A surface histidine, one of the copper ligands of plastocyanin from Anabaena variabilis, is the landmark of this site. Around it lie loops rich in proline and other nonpolar residues, and a 90-residue minibinder faces them with its first and third helices.

Target: ETYTVKLGSDKGLLVFEPAKLTIKPGDTVEFLNNKVPPHNVVFDAALNPAKSADLAKSLSHKQLLMSPGQSTSTTFPADAPAGEYTFYCEPHRGAGMVGKITVAG

Starting binder: QNPFENLSMIFVKRAAKIDSMEKILNLFLKFKKDMQKLLEKELKKSKNKKETKEQARFAFESMRETAKLLIRKVAEKKGESSEKYNKYFQ

In silico complex, binder last:
């Protein structure tokens, strides 16, 4: 299944919309550049179920999306560890632009 | 895309190509002045002044944090500190 997370709310707040979602292994999350760009999507190296920097790196998209309407996608591998994955927008982390994806067991 | 976001995209596309902390700061300071002028112009024709102010604020906050990140990345690449520039982003 494919889910959409907006980068910047429709109102223009520096947040992910939604900021929390639950998915299954093998699902895809599309990160849609929406309001107040630029944005990227970085998964925290320690805040994943495996505490694996390599896993976090493989899920991340560090390239800044500059234009509204641009998107990037992360497909969680079929063997993705169940649990909570924290991600953030690198330029806007200090403003609270942080999200959580729970992979169901 | 609102006019504040359009101005912001011009700034960030130019700033992302700059490999000098001082030049990024100077470009951001010019952007700040340009945003103030744009806000004044948009407020004169605005049908919803609260919304117009919010759009400008959201766009400015996004660019302020982005400029801080771009400066830090240049500092990191050069093995230098960006701390002396922090006061310009308060």
């Amino acid at each position: 299944e494919t889910y959409t997370v907006k980068l910047g709310s429709d109102k223009g707040l520096l947040v992910f919309e939604p900021a929390k979602l639950t998915i299954k292994p093998g699902d895809t999350v599309e990160f849609l550049n929406n309001k107040v760009p630029p944005h990227n999507v970085v998964f925290d190296a320690a805040l994943n179920p495996a505490k694996s920097a390599d896993l976090a790196k493989s899920l991340s998209h560090k390239q800044l999306l500059m234009s509204p309407g641009q998107s990037t996608s992360t497909t969680f591998p079929a063997d993705a560890p169940a649990g909570e994955y924290t991600f953030y927008c690198e330029p806007h982390r200090g403003a609270g632009m942080v999200g959580k994806i729970t992979v169901a067991g | 895309q609102n006019p504040f976001e359009n101005l912001s995209m011009i700034f960030v596309k130019r700033a992302a190509k700059i490999d000098s902390m001082e030049k990024i700061l100077n470009l951001f300071l010019k952007f700040k002045k340009d945003m103030q002028k744009l806000l004044e112009k948009e407020l004169k024709k605005s049908k919803n002044k609260k919304e117009t102010k919010e759009q400008a604020r959201f766009a400015f906050e996004s660019m302020r944090e982005t400029a801080k990140l771009l400066i830090r990345k240049v500092a990191e690449k050069k093995g230098e500190s960006s701390e002396k520039y922090n006061k310009y982003f308060q």

Every structure and every effect on binding here is computed, not measured.

At the start, binder S62 hydrogen bonds to that histidine, H92, and to the target backbone at V36 and P37. Each design is built on and compared with the best so far, the reference.

## Design 1: A16F, S62I, L69I

Binding-wise, the A16F/S62I/L69I variant is predicted to be severely impaired. It has no reliable pose, so its contacts cannot be read. Isoleucine lacks the hydroxyl that binder S62 offers the target, a plausible cost, but the other two substitutions may contribute. The start remains the reference.

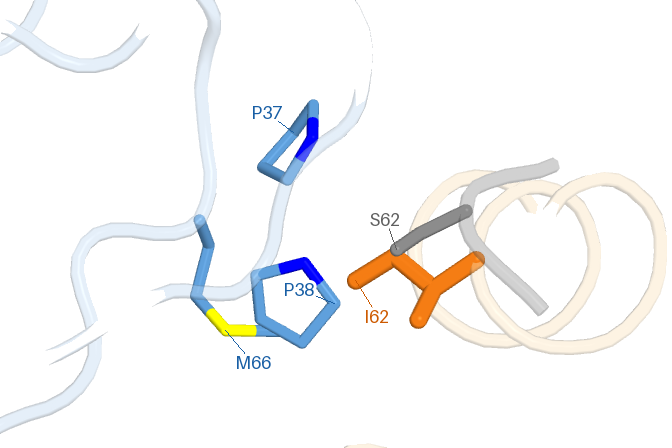
S62I near target P37, P38 and M66, with the old binder laid onto the new pose (old side chain gray, new orange, target blue). Only one of the repeated predictions is pictured each time, with dashes for its possible hydrogen bonds; only those that persist from model to model count as bonds in the text.

## Design 2: A16K, D34I, F58N

Together, A16K, D34I and F58N likely favor complex formation, by a large predicted margin. On helix 3, N58 trades ring packing against target K11, G12 and L13 for a hydrogen bond to the G12 backbone. Binder M9 and E61 gain contacts with target P38 and L14, respectively.

Binder K16 only grazes the target, and I34, on helix 2, makes no lasting contact, so any effect it has may come through the fold. The credit cannot be divided, and all three enter the reference.

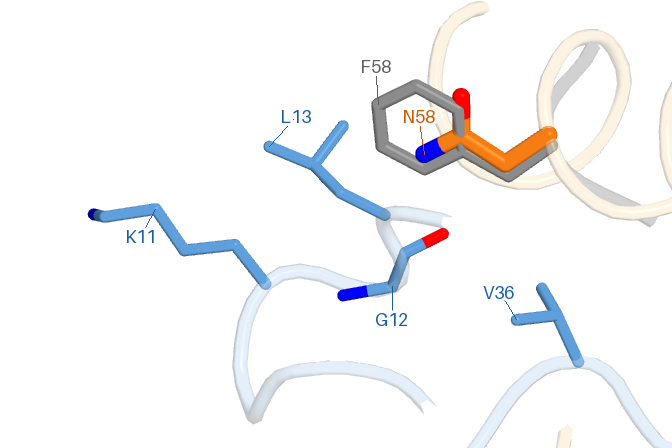
F58N beside target K11, G12, L13 and V36.

## Design 3: S8L, K16L, N58F

For the S8L/K16L/N58F variant, the modelled strength of binding shrinks sharply. Binder L8 rests on target V36 and P37, and L16 on target M66, but F58 reaches only target L13. The binder's N-terminal end also lets go: Q1 leaves target P68, and E5 loses its hydrogen bond to the target V36 backbone. This suggests a shifted fit that outweighs the added packing. The reference stands.

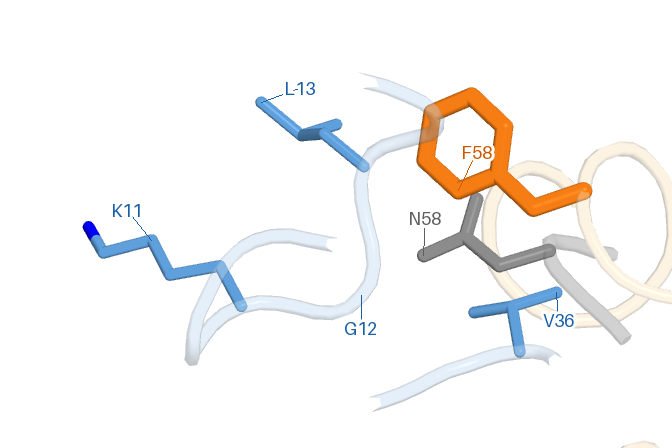
N58F beside target K11, G12, L13 and V36.

## Design 4: K13V, A59F

Consider K13V with A59F, which greatly worsens predicted binding. No dependable pose emerges. In the reference, binder K13 and A59 just brush target M66 and V36, respectively. A ring at 59 may not fit, and valine is a poor helix former, but neither idea is tested alone. Both are dropped.

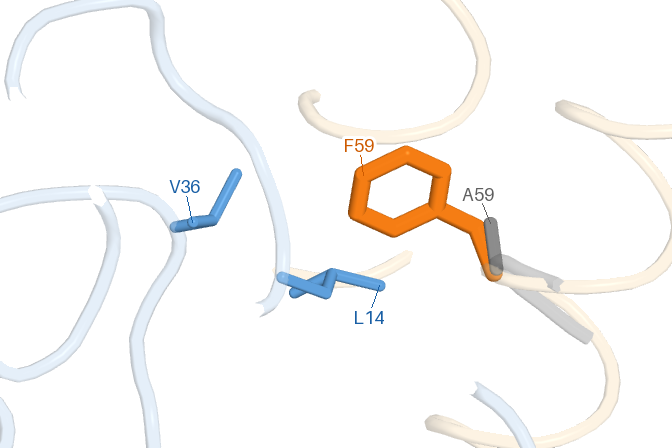
A59F near target L14 and V36, with the old binder laid onto the new pose.

## Design 5: K16P, N58I, L70F

The combination of K16P, N58I and L70F is expected to weaken binding drastically. The binder's placement is uncertain, so only chemistry offers clues. Proline probably disrupts helix 1, and isoleucine cannot replace the side-chain hydrogen bond from N58 to target G12. Binder L70 has no stable target contact to lose. None is kept.

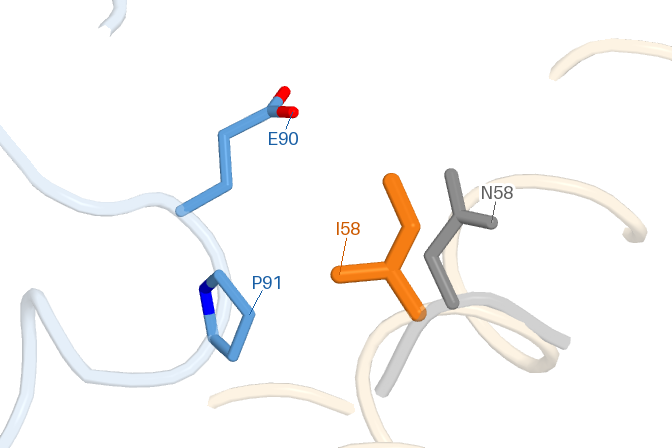
N58I with target E90 and P91, the old binder overlaid on the new pose.

## Design 6: S8W, T66F, L69F

With S8W, T66F and L69F, predicted affinity declines from the reference. All three rings find partners: W8 meets target V36 and P37, F66 extends beyond target P38 to L64 and P91, and F69 keeps target E90 and P91. Yet binder Q1 and E5 again lose their hold, so the bulk may be accommodated at the N-terminus's expense. The reference is unchanged.

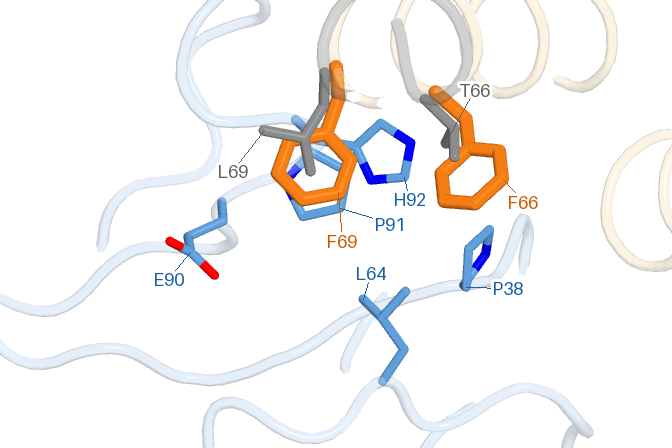
T66F and L69F among target P38, L64, E90, P91 and H92.

## Design 7: V12A, N58F, L69W

In predicted binding, the V12A/N58F/L69W variant is much improved. W69 keeps leucine's contacts with target E90 and P91 and also reaches target L64, plausibly because the broad indole can bridge two loops. F58 gives up a hydrogen bond to lie along target K11, G12 and L13, while the smaller A12 still touches target P38 and M66.

N58F also appears in design 3, with the opposite outcome, so its company evidently matters. This design becomes the reference.

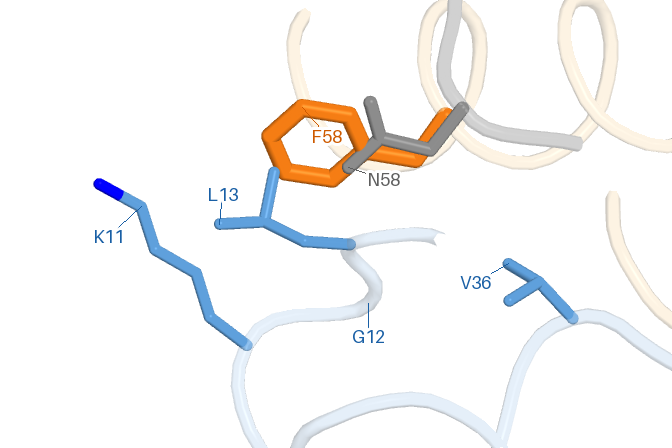
N58F against target K11, G12, L13 and V36.

## Design 8: A12W, K16W, W69Y

A12W, K16W and W69Y are computed to disfavor complex formation strongly. Y69 falls short of target L64, which binder W16 now touches. W12 occupies alanine's spot against target P38 and M66, and binder Q1 and E5 lose their links to target P68 and V36. Two tryptophans may be displacing helix 1. All three substitutions are discarded.

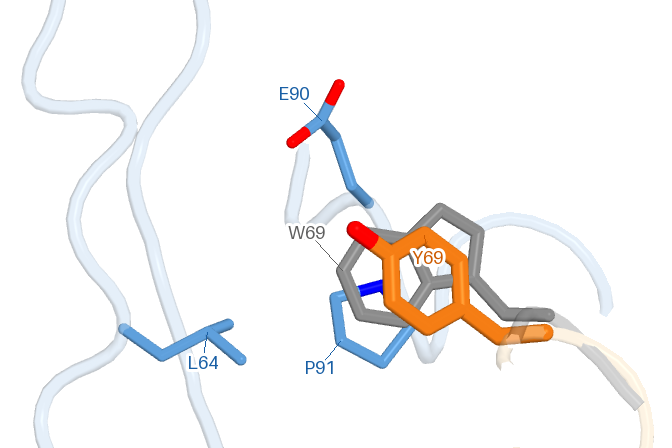
W69Y beside target L64, E90 and P91.

## Design 9: K16L, T66L

For the K16L/T66L variant, the predicted strength of binding persists at about the same level. L16 adds contact with target L64. L66 gains target P91 but forfeits threonine's hydrogen bond to target H92, and binder M9, A12 and K13 slip off target M66. Gains and losses may cancel, and the reference stays.

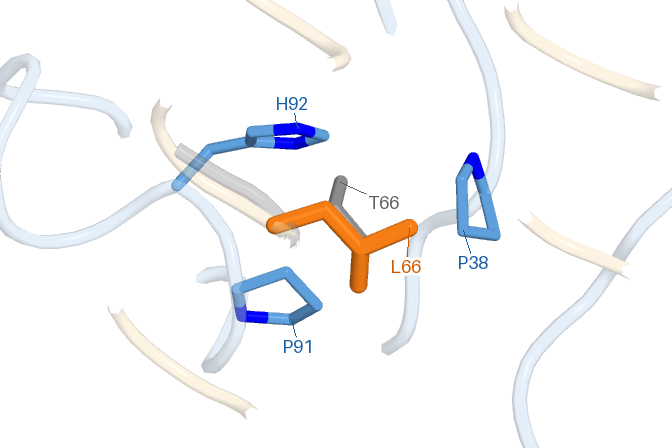
T66L beside target P38, P91 and H92.

## Design 10: M9L, K13Y, F58Y

Consider M9L, K13Y and F58Y, which tend to leave modelled binding alone. Y58 covers the same target residues as phenylalanine, Y13 still meets target M66, and L9 adds target P37. Each replacement seems to do its predecessor's job, although a few contacts elsewhere disappear. None is carried forward.

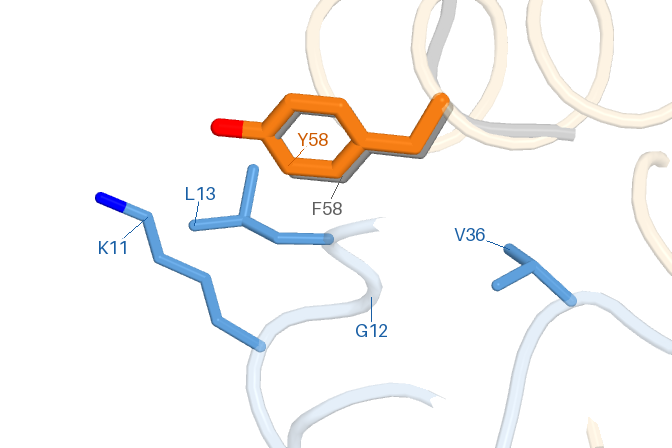
F58Y beside target K11, G12, L13 and V36.

## Design 11: K16A, F58N, W69Y

K16A, F58N and W69Y are expected to leave binding roughly as is. Packing is reduced at all three positions, but N58 hydrogen bonds to the target K11 backbone and Y69 to target E90. Polar contacts may compensate for the lost surface. Binder E5 loses its bond to target V36 here too, so that loss does not always signal a decline. The reference holds.

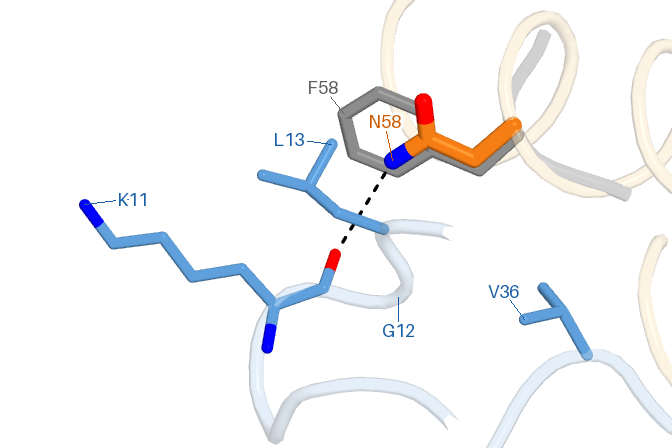
F58N alongside target K11, G12, L13 and V36.

## Design 12: K13Y, F58D, S62I

With K13Y, F58D and S62I, computed affinity falls far below the reference. I62 touches target L14 and V36 but makes none of serine's hydrogen bonds. D58 puts a charge against nonpolar target L13, and Y13 only skims target M66. Both designs containing S62I fare badly, which points to the serine without isolating it. Nothing is kept.

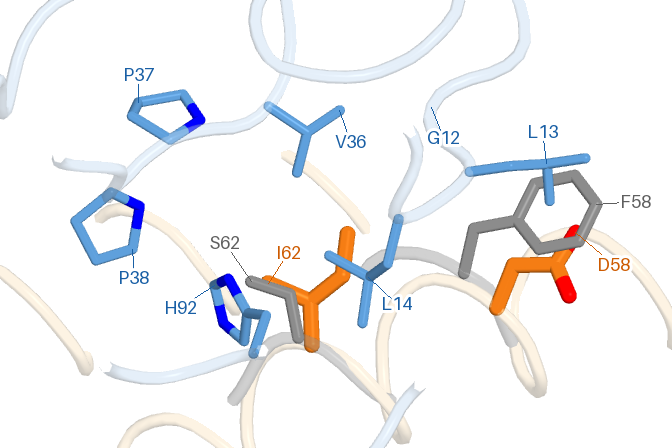
S62I and F58D among target G12, L13, L14, V36, P37, P38 and H92.

## Design 13: E5S, T66L, W69A

Binding-wise, the E5S/T66L/W69A variant is modelled as heavily impaired. S5 loses the hydrogen bond to target V36, L66 loses the one to target H92, and A69 retains only target P91. Since T66L is tolerated in design 9, the shortened side chains at 5 and 69 are the likelier causes. The reference is retained.

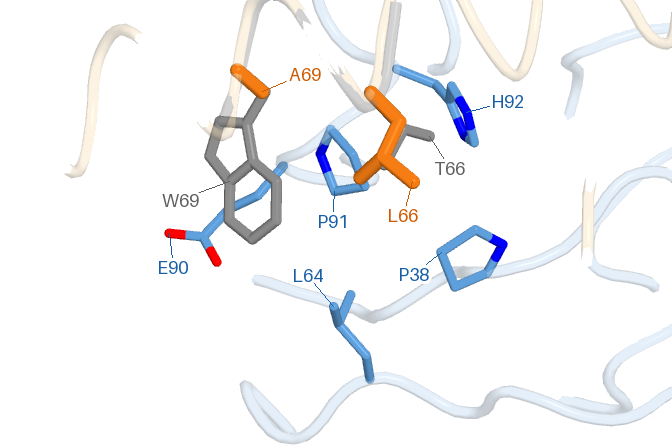
T66L and W69A among target P38, L64, E90, P91 and H92.

## Design 14: S8L, K16L

S8L and K16L likely favor complex formation, though the predicted gain is slight. Where serine hardly reaches target P37, L8 covers both it and V36, and position 16 shifts from target M66 to L64. Leucine plausibly suits these nonpolar surfaces. Unlike in design 3, binder Q1 and E5 stay engaged, perhaps because A12 or W69 changes how the helices sit. Both substitutions are kept.

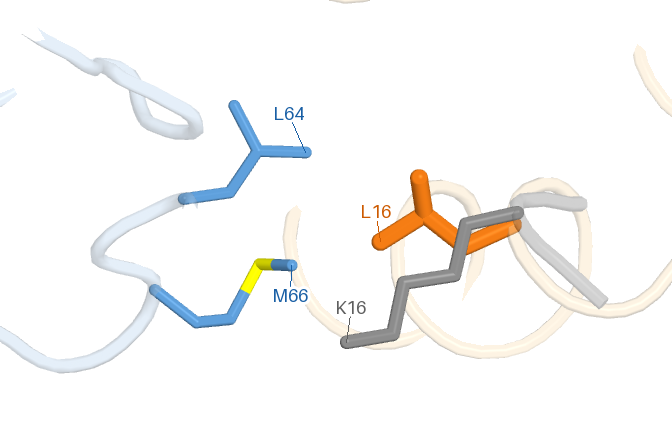
K16L beside target L64 and M66.

## What the predictions favor

Design 14 is the best overall, with a confidently modelled interface and far better predicted binding than the start. Its net substitutions are S8L, V12A, A16L, D34I and L69W.

Final binder: QNPFENLLMIFAKRALKIDSMEKILNLFLKFKKIMQKLLEKELKKSKNKKETKEQARFAFESMRETAKWLIRKVAEKKGESSEKYNKYFQ

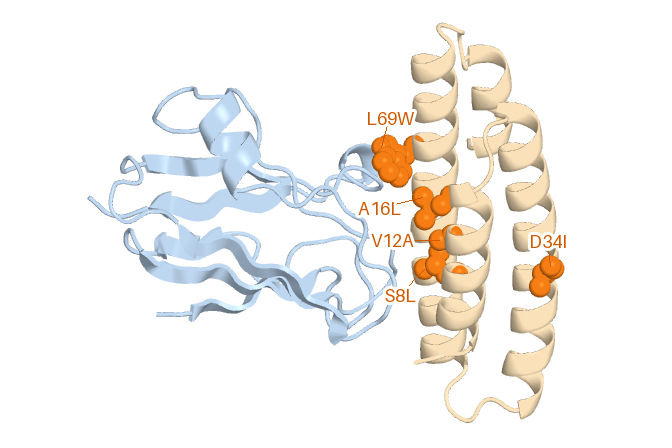
The final complex, with the target pale blue, the binder pale orange and side chains that differ from the start as orange spheres.

On binder helix 3, the predictions favor a small polar center flanked by rings. S62 hydrogen bonds to target V36, P37 and H92, supported by the more replaceable T66. W69 spans target L64, E90 and P91, while phenylalanine or tyrosine at 58 covers target K11 to L13. Asparagine at 58 with tyrosine at 69 offers a more polar alternative.

On helix 1, they favor modest nonpolar side chains: leucine at 8 against target V36 and P37, alanine at 12 against target P38 and M66, and leucine at 16 against target L64. Binder E5 adds a hydrogen bond to the target backbone.

The warnings all come from combined substitutions, but they argue against isoleucine at binder position 62, aspartate or isoleucine at 58, a ring at 59, trimming 5 and 69 together, and proline or tryptophans on the contact face of helix 1.